# Designing a minibinder against a tail assembly chaperone

This site on the tail assembly chaperone poses a mixed chemical problem. Its helices expose small alanines beside larger hydrophobic side chains, with polar and charged groups close by. A binder has to cover the nonpolar surface while leaving those groups either water or a suitable partner.

Target sequence: MTDNTYHVVNIDLTDAEELKPDVHLEVAGTRLDLPNLTNAELPIELVQAILLVKSRQVLTDEENAAVFATFLAYFQTMKPNFWNALRKTERPIEYLVATVKAWAEESGLDPKAFSSTPSGNTTGQR

Starting minibinder, 69 residues: SDEELRRLLPLLAKEFEKMAADIIRDAEADGRPLTPDERKLVELYLDTARDFAADAEAVGERIERARRQ

The two are predicted to dock like this:
Amino acid sequence: MTDNTYHVVNIDLTDAEELKPDVHLEVAGTRLDLPNLTNAELPIELVQAILLVKSRQVLTDEENAAVFATFLAYFQTMKPNFWNALRKTERPIEYLVATVKAWAEESGLDPKAFSSTPSGNTTGQR
Amino acid sequence: SDEELRRLLPLLAKEFEKMAADIIRDAEADGRPLTPDERKLVELYLDTARDFAADAEAVGERIERARRQ
Repeated sequence: MTDNTYHVVNIDLTDAEELKPDVHLEVAGTRLDLPNLTNAELPIELVQAILLVKSRQVLTDEENAAVFATFLAYFQTMKPNFWNALRKTERPIEYLVATVKAWAEESGLDPKAFSSTPSGNTTGQR
Repeated sequence: SDEELRRLLPLLAKEFEKMAADIIRDAEADGRPLTPDERKLVELYLDTARDFAADAEAVGERIERARRQ
């Protein structure tokens, strides 16, 4: 006879955090209002992608593709008008990369974490 | 660049195929059919994968045309 005992997990959000304001972007002629990437209300799949990026400064091509696919799937389901606008541009992947970088930057995250792996850019070029 | 897109787009197509396959595999592991929302998502992911594969072919043609002109 087995009778499991479960520990009740409670959360206290009284002082947990200050929610940061939404990020407002304009991309490919479309206005986009996005939750701050540091807020706790993001879909869990997106949180997992963000944690992967934060835990690894340089990603393989496959890992980069998986991260981009996660953000794309978010836009497909949560921001379908923006997704449709992206699909009508001539350069949808370039707009996506720029959007994710701007989203991270405006959220207060390190934008270099969202750069493609081999292309560390030195700004010493004029 | 077109060369980077040529490499990235097939990988994105594979990621969307994997996400669709994962939904199907999870339902099979639970011994249940797909929900209506899961069916819509699988269709969306597979359509997206097909679009990325077609984009990869178009980029490859663009690169080849530029090299010959």

The binder meets the site with two helices. Every structure and effect described here comes from computational prediction, not measurement. Each mutant is made from the template, meaning the best design so far, and compared with it. Residues belong to the binder unless marked as the target's.

## 1. F16->L + F52->K

With F16->L + F52->K, the modelled interaction gets much weaker. In the template, both rings touch target L72, with F16 also against target A69 and F52 against target I93. The mutant cannot be placed reliably. Loss of aromatic packing is a plausible cause, though the two effects cannot be separated.

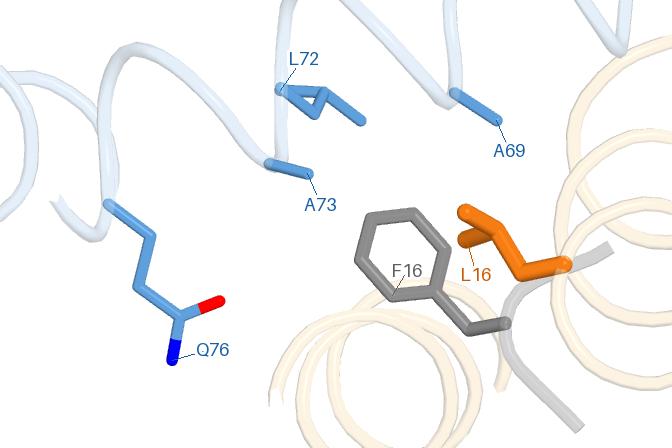
F16->L near target A69, L72, A73 and Q76, with the old side chain in gray, the new one in orange and target residues in blue. Here and below, any dashes link polar atoms that lie close in one sampled model; the discussion ignores those that don't recur across predictions.

## 2. F16->S

F16->S alone greatly weakens the modelled interaction. A small hydroxyl group replaces the helix 1 ring that covers target A69 and L72, and no dependable binding arrangement emerges. Serine is probably too short and polar for this patch.

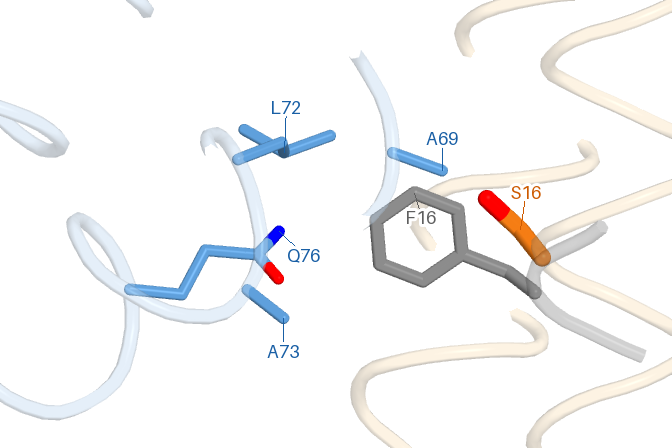
F16->S beside target A69, L72, A73 and Q76.

## 3. L44->Y

L44->Y leaves the modelled interaction about as strong, and the template stays. Either side chain rests against target Q76 from helix 2, so the ring appears to add little. Elsewhere, L5 loses contact with target I93.

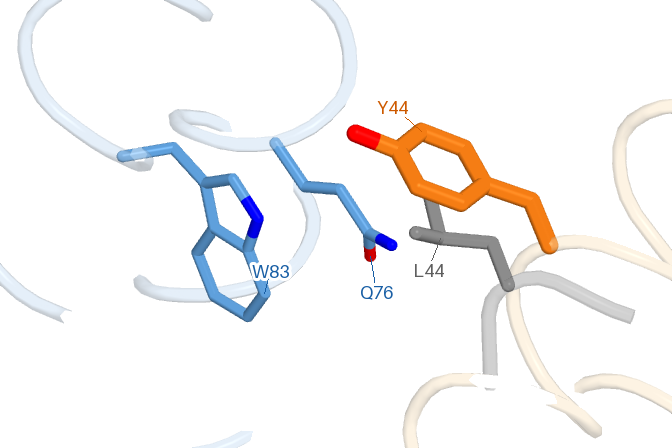
L44->Y with target Q76 and W83.

## 4. L8->S + F52->Q

The modelled interaction gets weaker with L8->S + F52->Q. L8 lies against target A65 and F68, whereas serine meets target P118. Q52 only grazes target L72 and misses target I93, while T48 parts from target W83. Both substitutions remove hydrophobic packing, so either could be responsible.

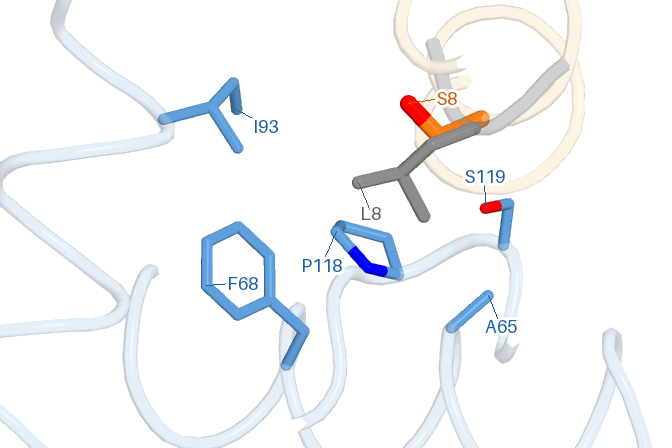
L8->S among target A65, F68, I93 and P118.

## 5. F16->T

F16->T makes the modelled interaction far weaker. Without the ring on target A69 and L72, the binder again has no reliable placement. Threonine's extra methyl group over serine brings no rescue, suggesting a need for a much larger nonpolar surface.

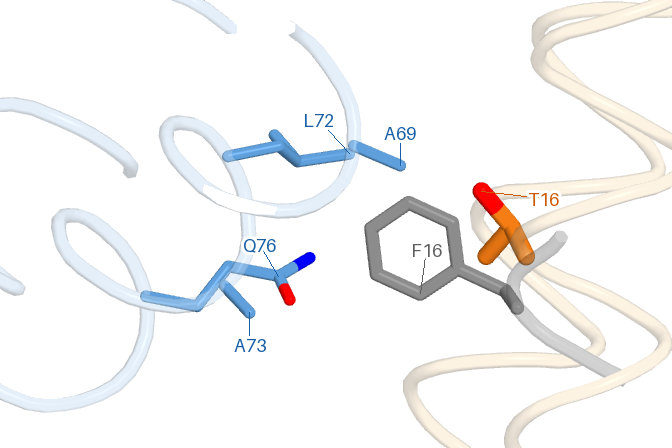
F16->T facing target A69, L72, A73 and Q76.

## 6. L12->R

After L12->R, the modelled interaction is about equally strong. L12 sits among target A65, F68, A69 and L72. The mutant docks differently, with arginine hydrogen bonding to the backbone of target R87, T89 and E90 and touching target P92. The result therefore does not show that the original patch accepts a charge. The template keeps leucine.

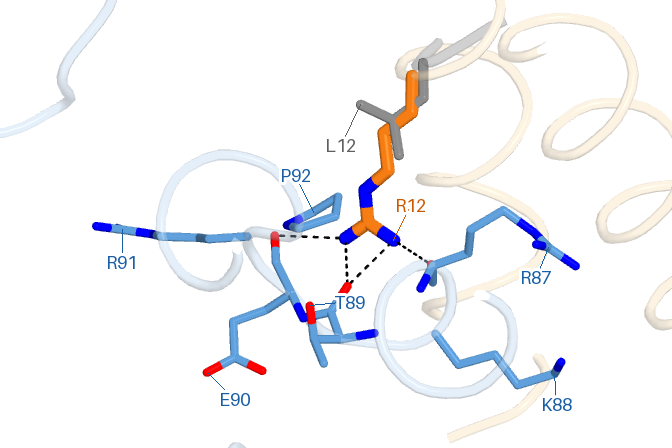
L12->R near target R87, T89, E90 and P92, with the old binder laid onto the new pose.

## 7. T48->E

T48->E sharply weakens the modelled interaction. Threonine hydrogen bonds to target Q76 and touches target W83. Glutamate touches both, bonds to target W83 and forms a salt bridge with target R87, but the bond to target Q76 goes, as does L12's contact with target L72. Those losses, or the cost of partly burying a charge, may outweigh the new pairings.

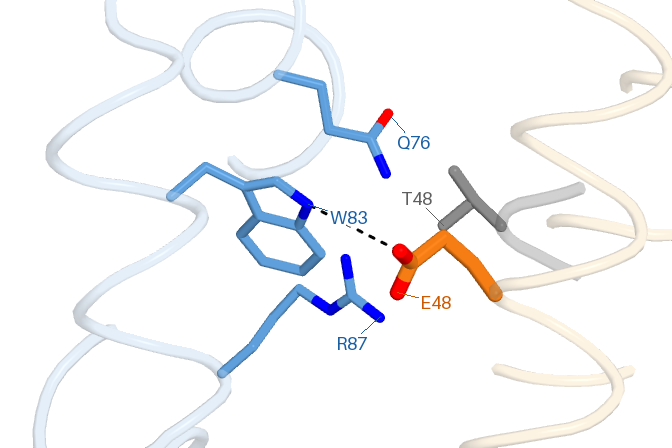
T48->E with target Q76, W83 and R87.

## 8. Y45->R

With Y45->R, the modelled interaction gets stronger, and this mutant becomes the template. Arginine keeps tyrosine's contact with target A73 and adds a hydrogen bond to target Q76. Its long nonpolar stem and donor-rich tip seem suited to an alanine beside an amide. Elsewhere, M19 reaches target A69 and L5 reaches target E94, although D2 also nears that like-charged glutamate.

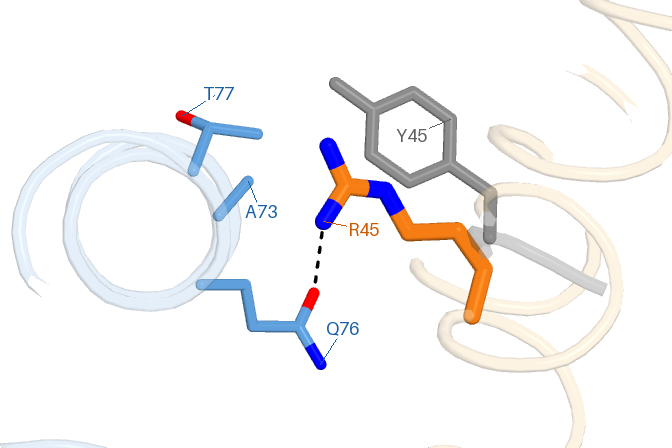
Y45->R beside target A73, Q76 and T77.

## 9. R45->Y + D51->E

R45->Y + D51->E weakens the modelled interaction. Tyrosine still touches target A73 but lacks the bond to target Q76, and M19 leaves target A69. Either acid at position 51 pairs with target R87, so undoing the previous gain is the likelier cause.

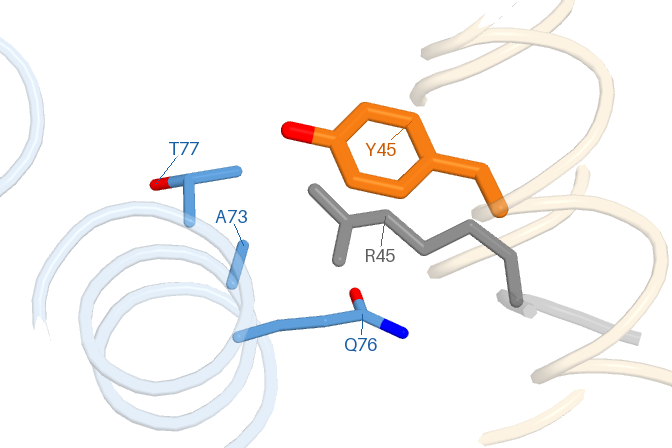
R45->Y beside target A73, Q76 and T77.

## 10. L8->N + T48->L

The modelled interaction is much weaker after L8->N + T48->L. Position 8 exchanges target A65 and F68 for target P118. L48 still touches target W83, but its side chain cannot hydrogen bond to target Q76. R45 also loses contact with target A73. Lost packing and the lost bond may both contribute.

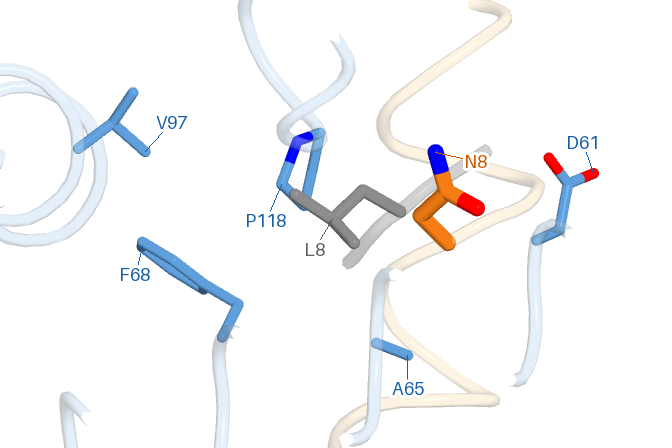
L8->N among target D61, A65, F68 and P118.

## 11. V42->A + L46->F

V42->A + L46->F makes no appreciable difference to the modelled interaction and is not carried forward. Neither helix 2 position touches the target consistently, before or after, which probably explains the tolerance.

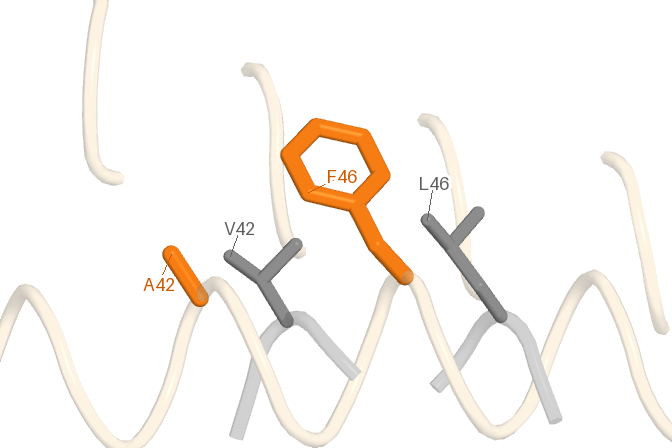
V42->A + L46->F, with no target residue near enough to draw.

## 12. L11->I + R62->V

L11->I + R62->V gives a weaker modelled interaction. Isoleucine keeps leucine's contacts with target D61 and A65. R62 forms a salt bridge with target E94 and lies against target R91 despite their like charges, while valine makes no lasting contact. The missing bridge is a reasonable explanation, but isoleucine may share the cost.

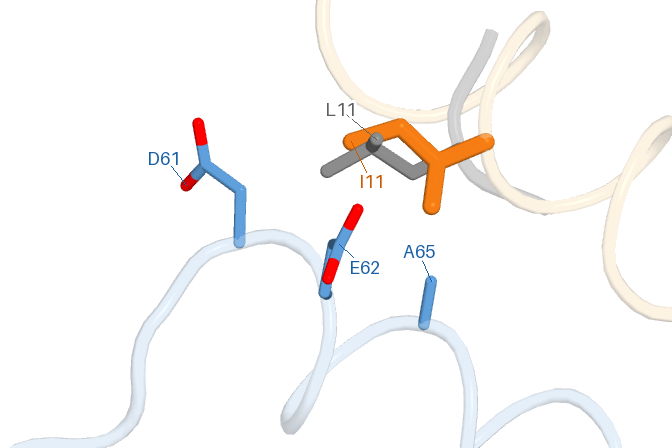
L11->I near target D61, E62 and A65.

## 13. R45->S

R45->S weakens the modelled interaction substantially. Both the packing against target A73 and the bond to target Q76 disappear. Serine can donate a hydrogen bond, but is apparently too short to deliver it here.

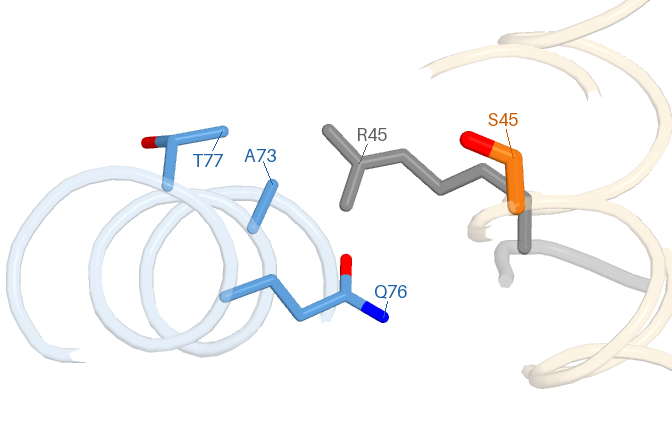
R45->S with target A73, Q76 and T77.

## 14. L11->R + D51->L

The modelled interaction holds about level with L11->R + D51->L, so the template stays. R11 retains contact with target D61 and A65 and adds salt bridges to target D61 and E62. L51 loses the bridge to target R87 and scarcely reaches it. A gain may offset a loss, or neither may matter much.

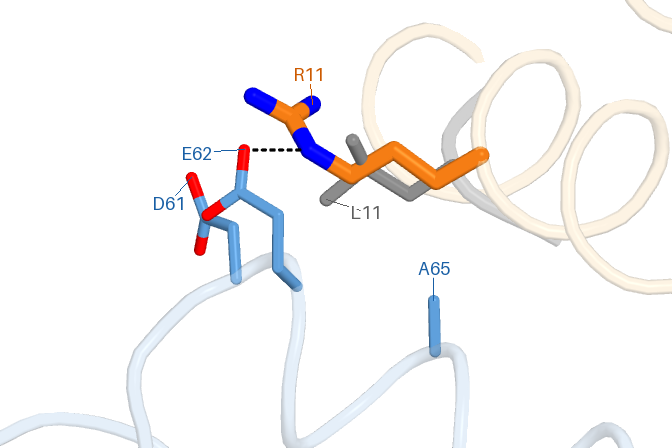
L11->R near target D61, E62 and A65.

## 15. M19->W

M19->W makes the modelled interaction weaker. Tryptophan touches target A69 and A73 just as methionine does, but E15 loses target A65 and R45 loses target A73. The rigid ring may disturb its neighbours where flexible methionine fits in.

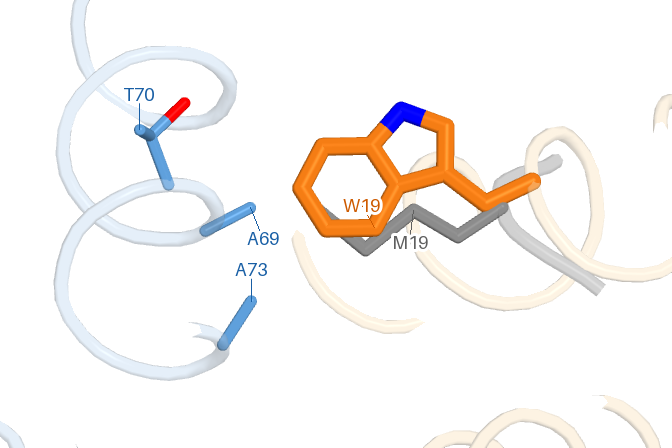
M19->W against target A69, T70 and A73.

## 16. L12->I + F52->W

L12->I + F52->W strengthens the modelled interaction, and both substitutions enter the template. I12 keeps target A65, F68 and L72 but gives up target A69. W52 keeps target L72 and trades target I93 for target W83, R87 and P92. Helix 1 contacts also shift, and D2 is no longer close to target E94. The indole's broader coverage is an appealing explanation, but neither substitution is tested alone.

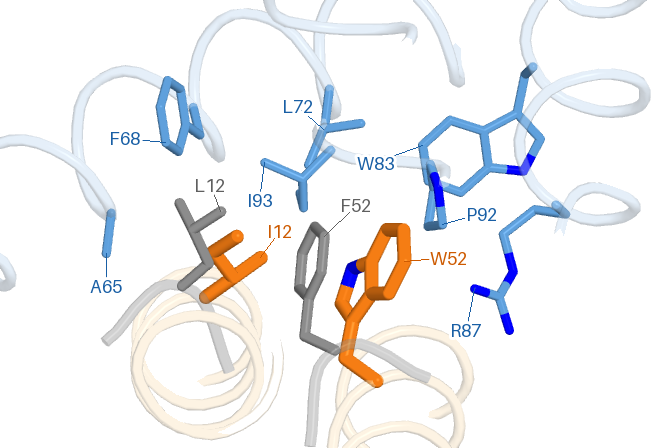
L12->I + F52->W among target A65, F68, L72, W83, R87 and P92.

## 17. R45->I

With R45->I, the modelled interaction becomes far weaker. Arginine's reach to target A73 and Q76 is replaced by a short, branched hydrocarbon, and the binder's placement becomes uncertain. As with serine, insufficient length is a likely problem.

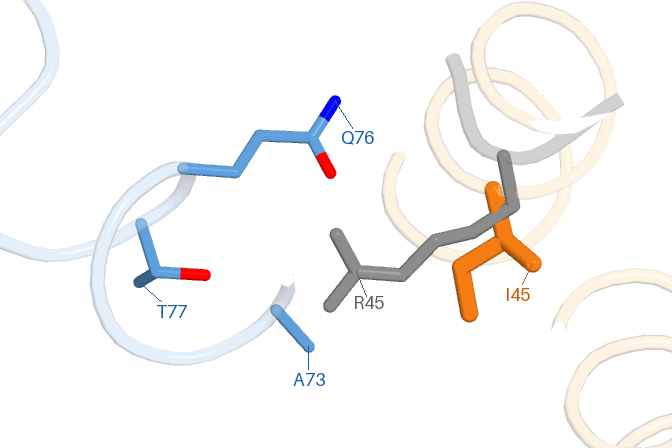
R45->I facing target A73, Q76 and T77.

## 18. L9->F + R45->F

The modelled interaction weakens with L9->F + R45->F. Position 9 still touches target I93 and position 45 still touches target A73, but the latter's bond to target Q76 is gone. Among other shifts, L8 replaces L5 against target I93. The missing bond fits the earlier results at position 45, although F9 may contribute.

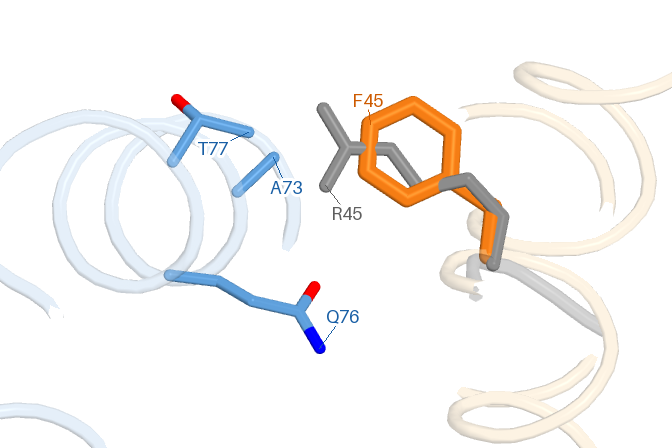
R45->F beside target A73, Q76 and T77.

## What the predictions favor

The best design is mutant 16, carrying L12->I + Y45->R + F52->W. Its modelled interaction is far stronger than the starting design's, and its interface is predicted with confidence.

Final sequence: SDEELRRLLPLIAKEFEKMAADIIRDAEADGRPLTPDERKLVELRLDTARDWAADAEAVGERIERARRQ

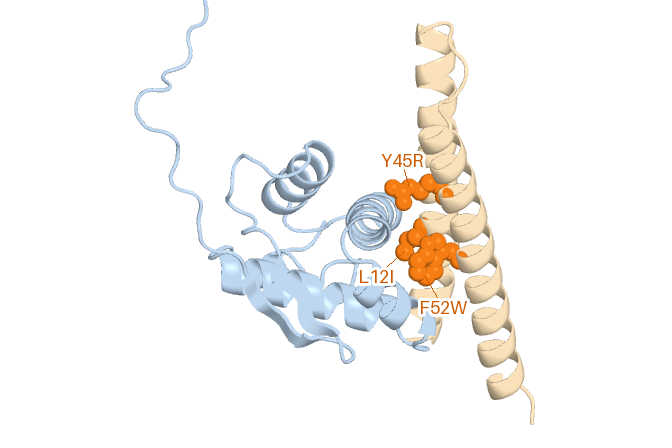
The whole final complex, with the target in pale blue, the binder in pale orange and side chains that differ from the start as orange spheres.

The predictions favor hydrophobic cover over target A65, F68, A69, L72 and W83. F16 is central, joined by leucine at 8, an aliphatic side chain at 12, methionine over tryptophan at 19, and a large aromatic at 52. The evidence for L8, I12 and W52 comes from paired substitutions.

Beside this patch, they favor hydrogen bonds to target Q76 from a compact, neutral T48 and a long R45 that also lies against target A73. Salt bridges from R7 to target D61 and from D55 to target R87 are present but untested, while positions 42, 44 and 46 tolerate the substitutions tried.

The changes to avoid, by these predictions, are small polar residues at 16, short side chains at 45, glutamate at 48 and probably polar replacements at 8 and 52. An added salt bridge does not by itself ensure a stronger modelled interaction.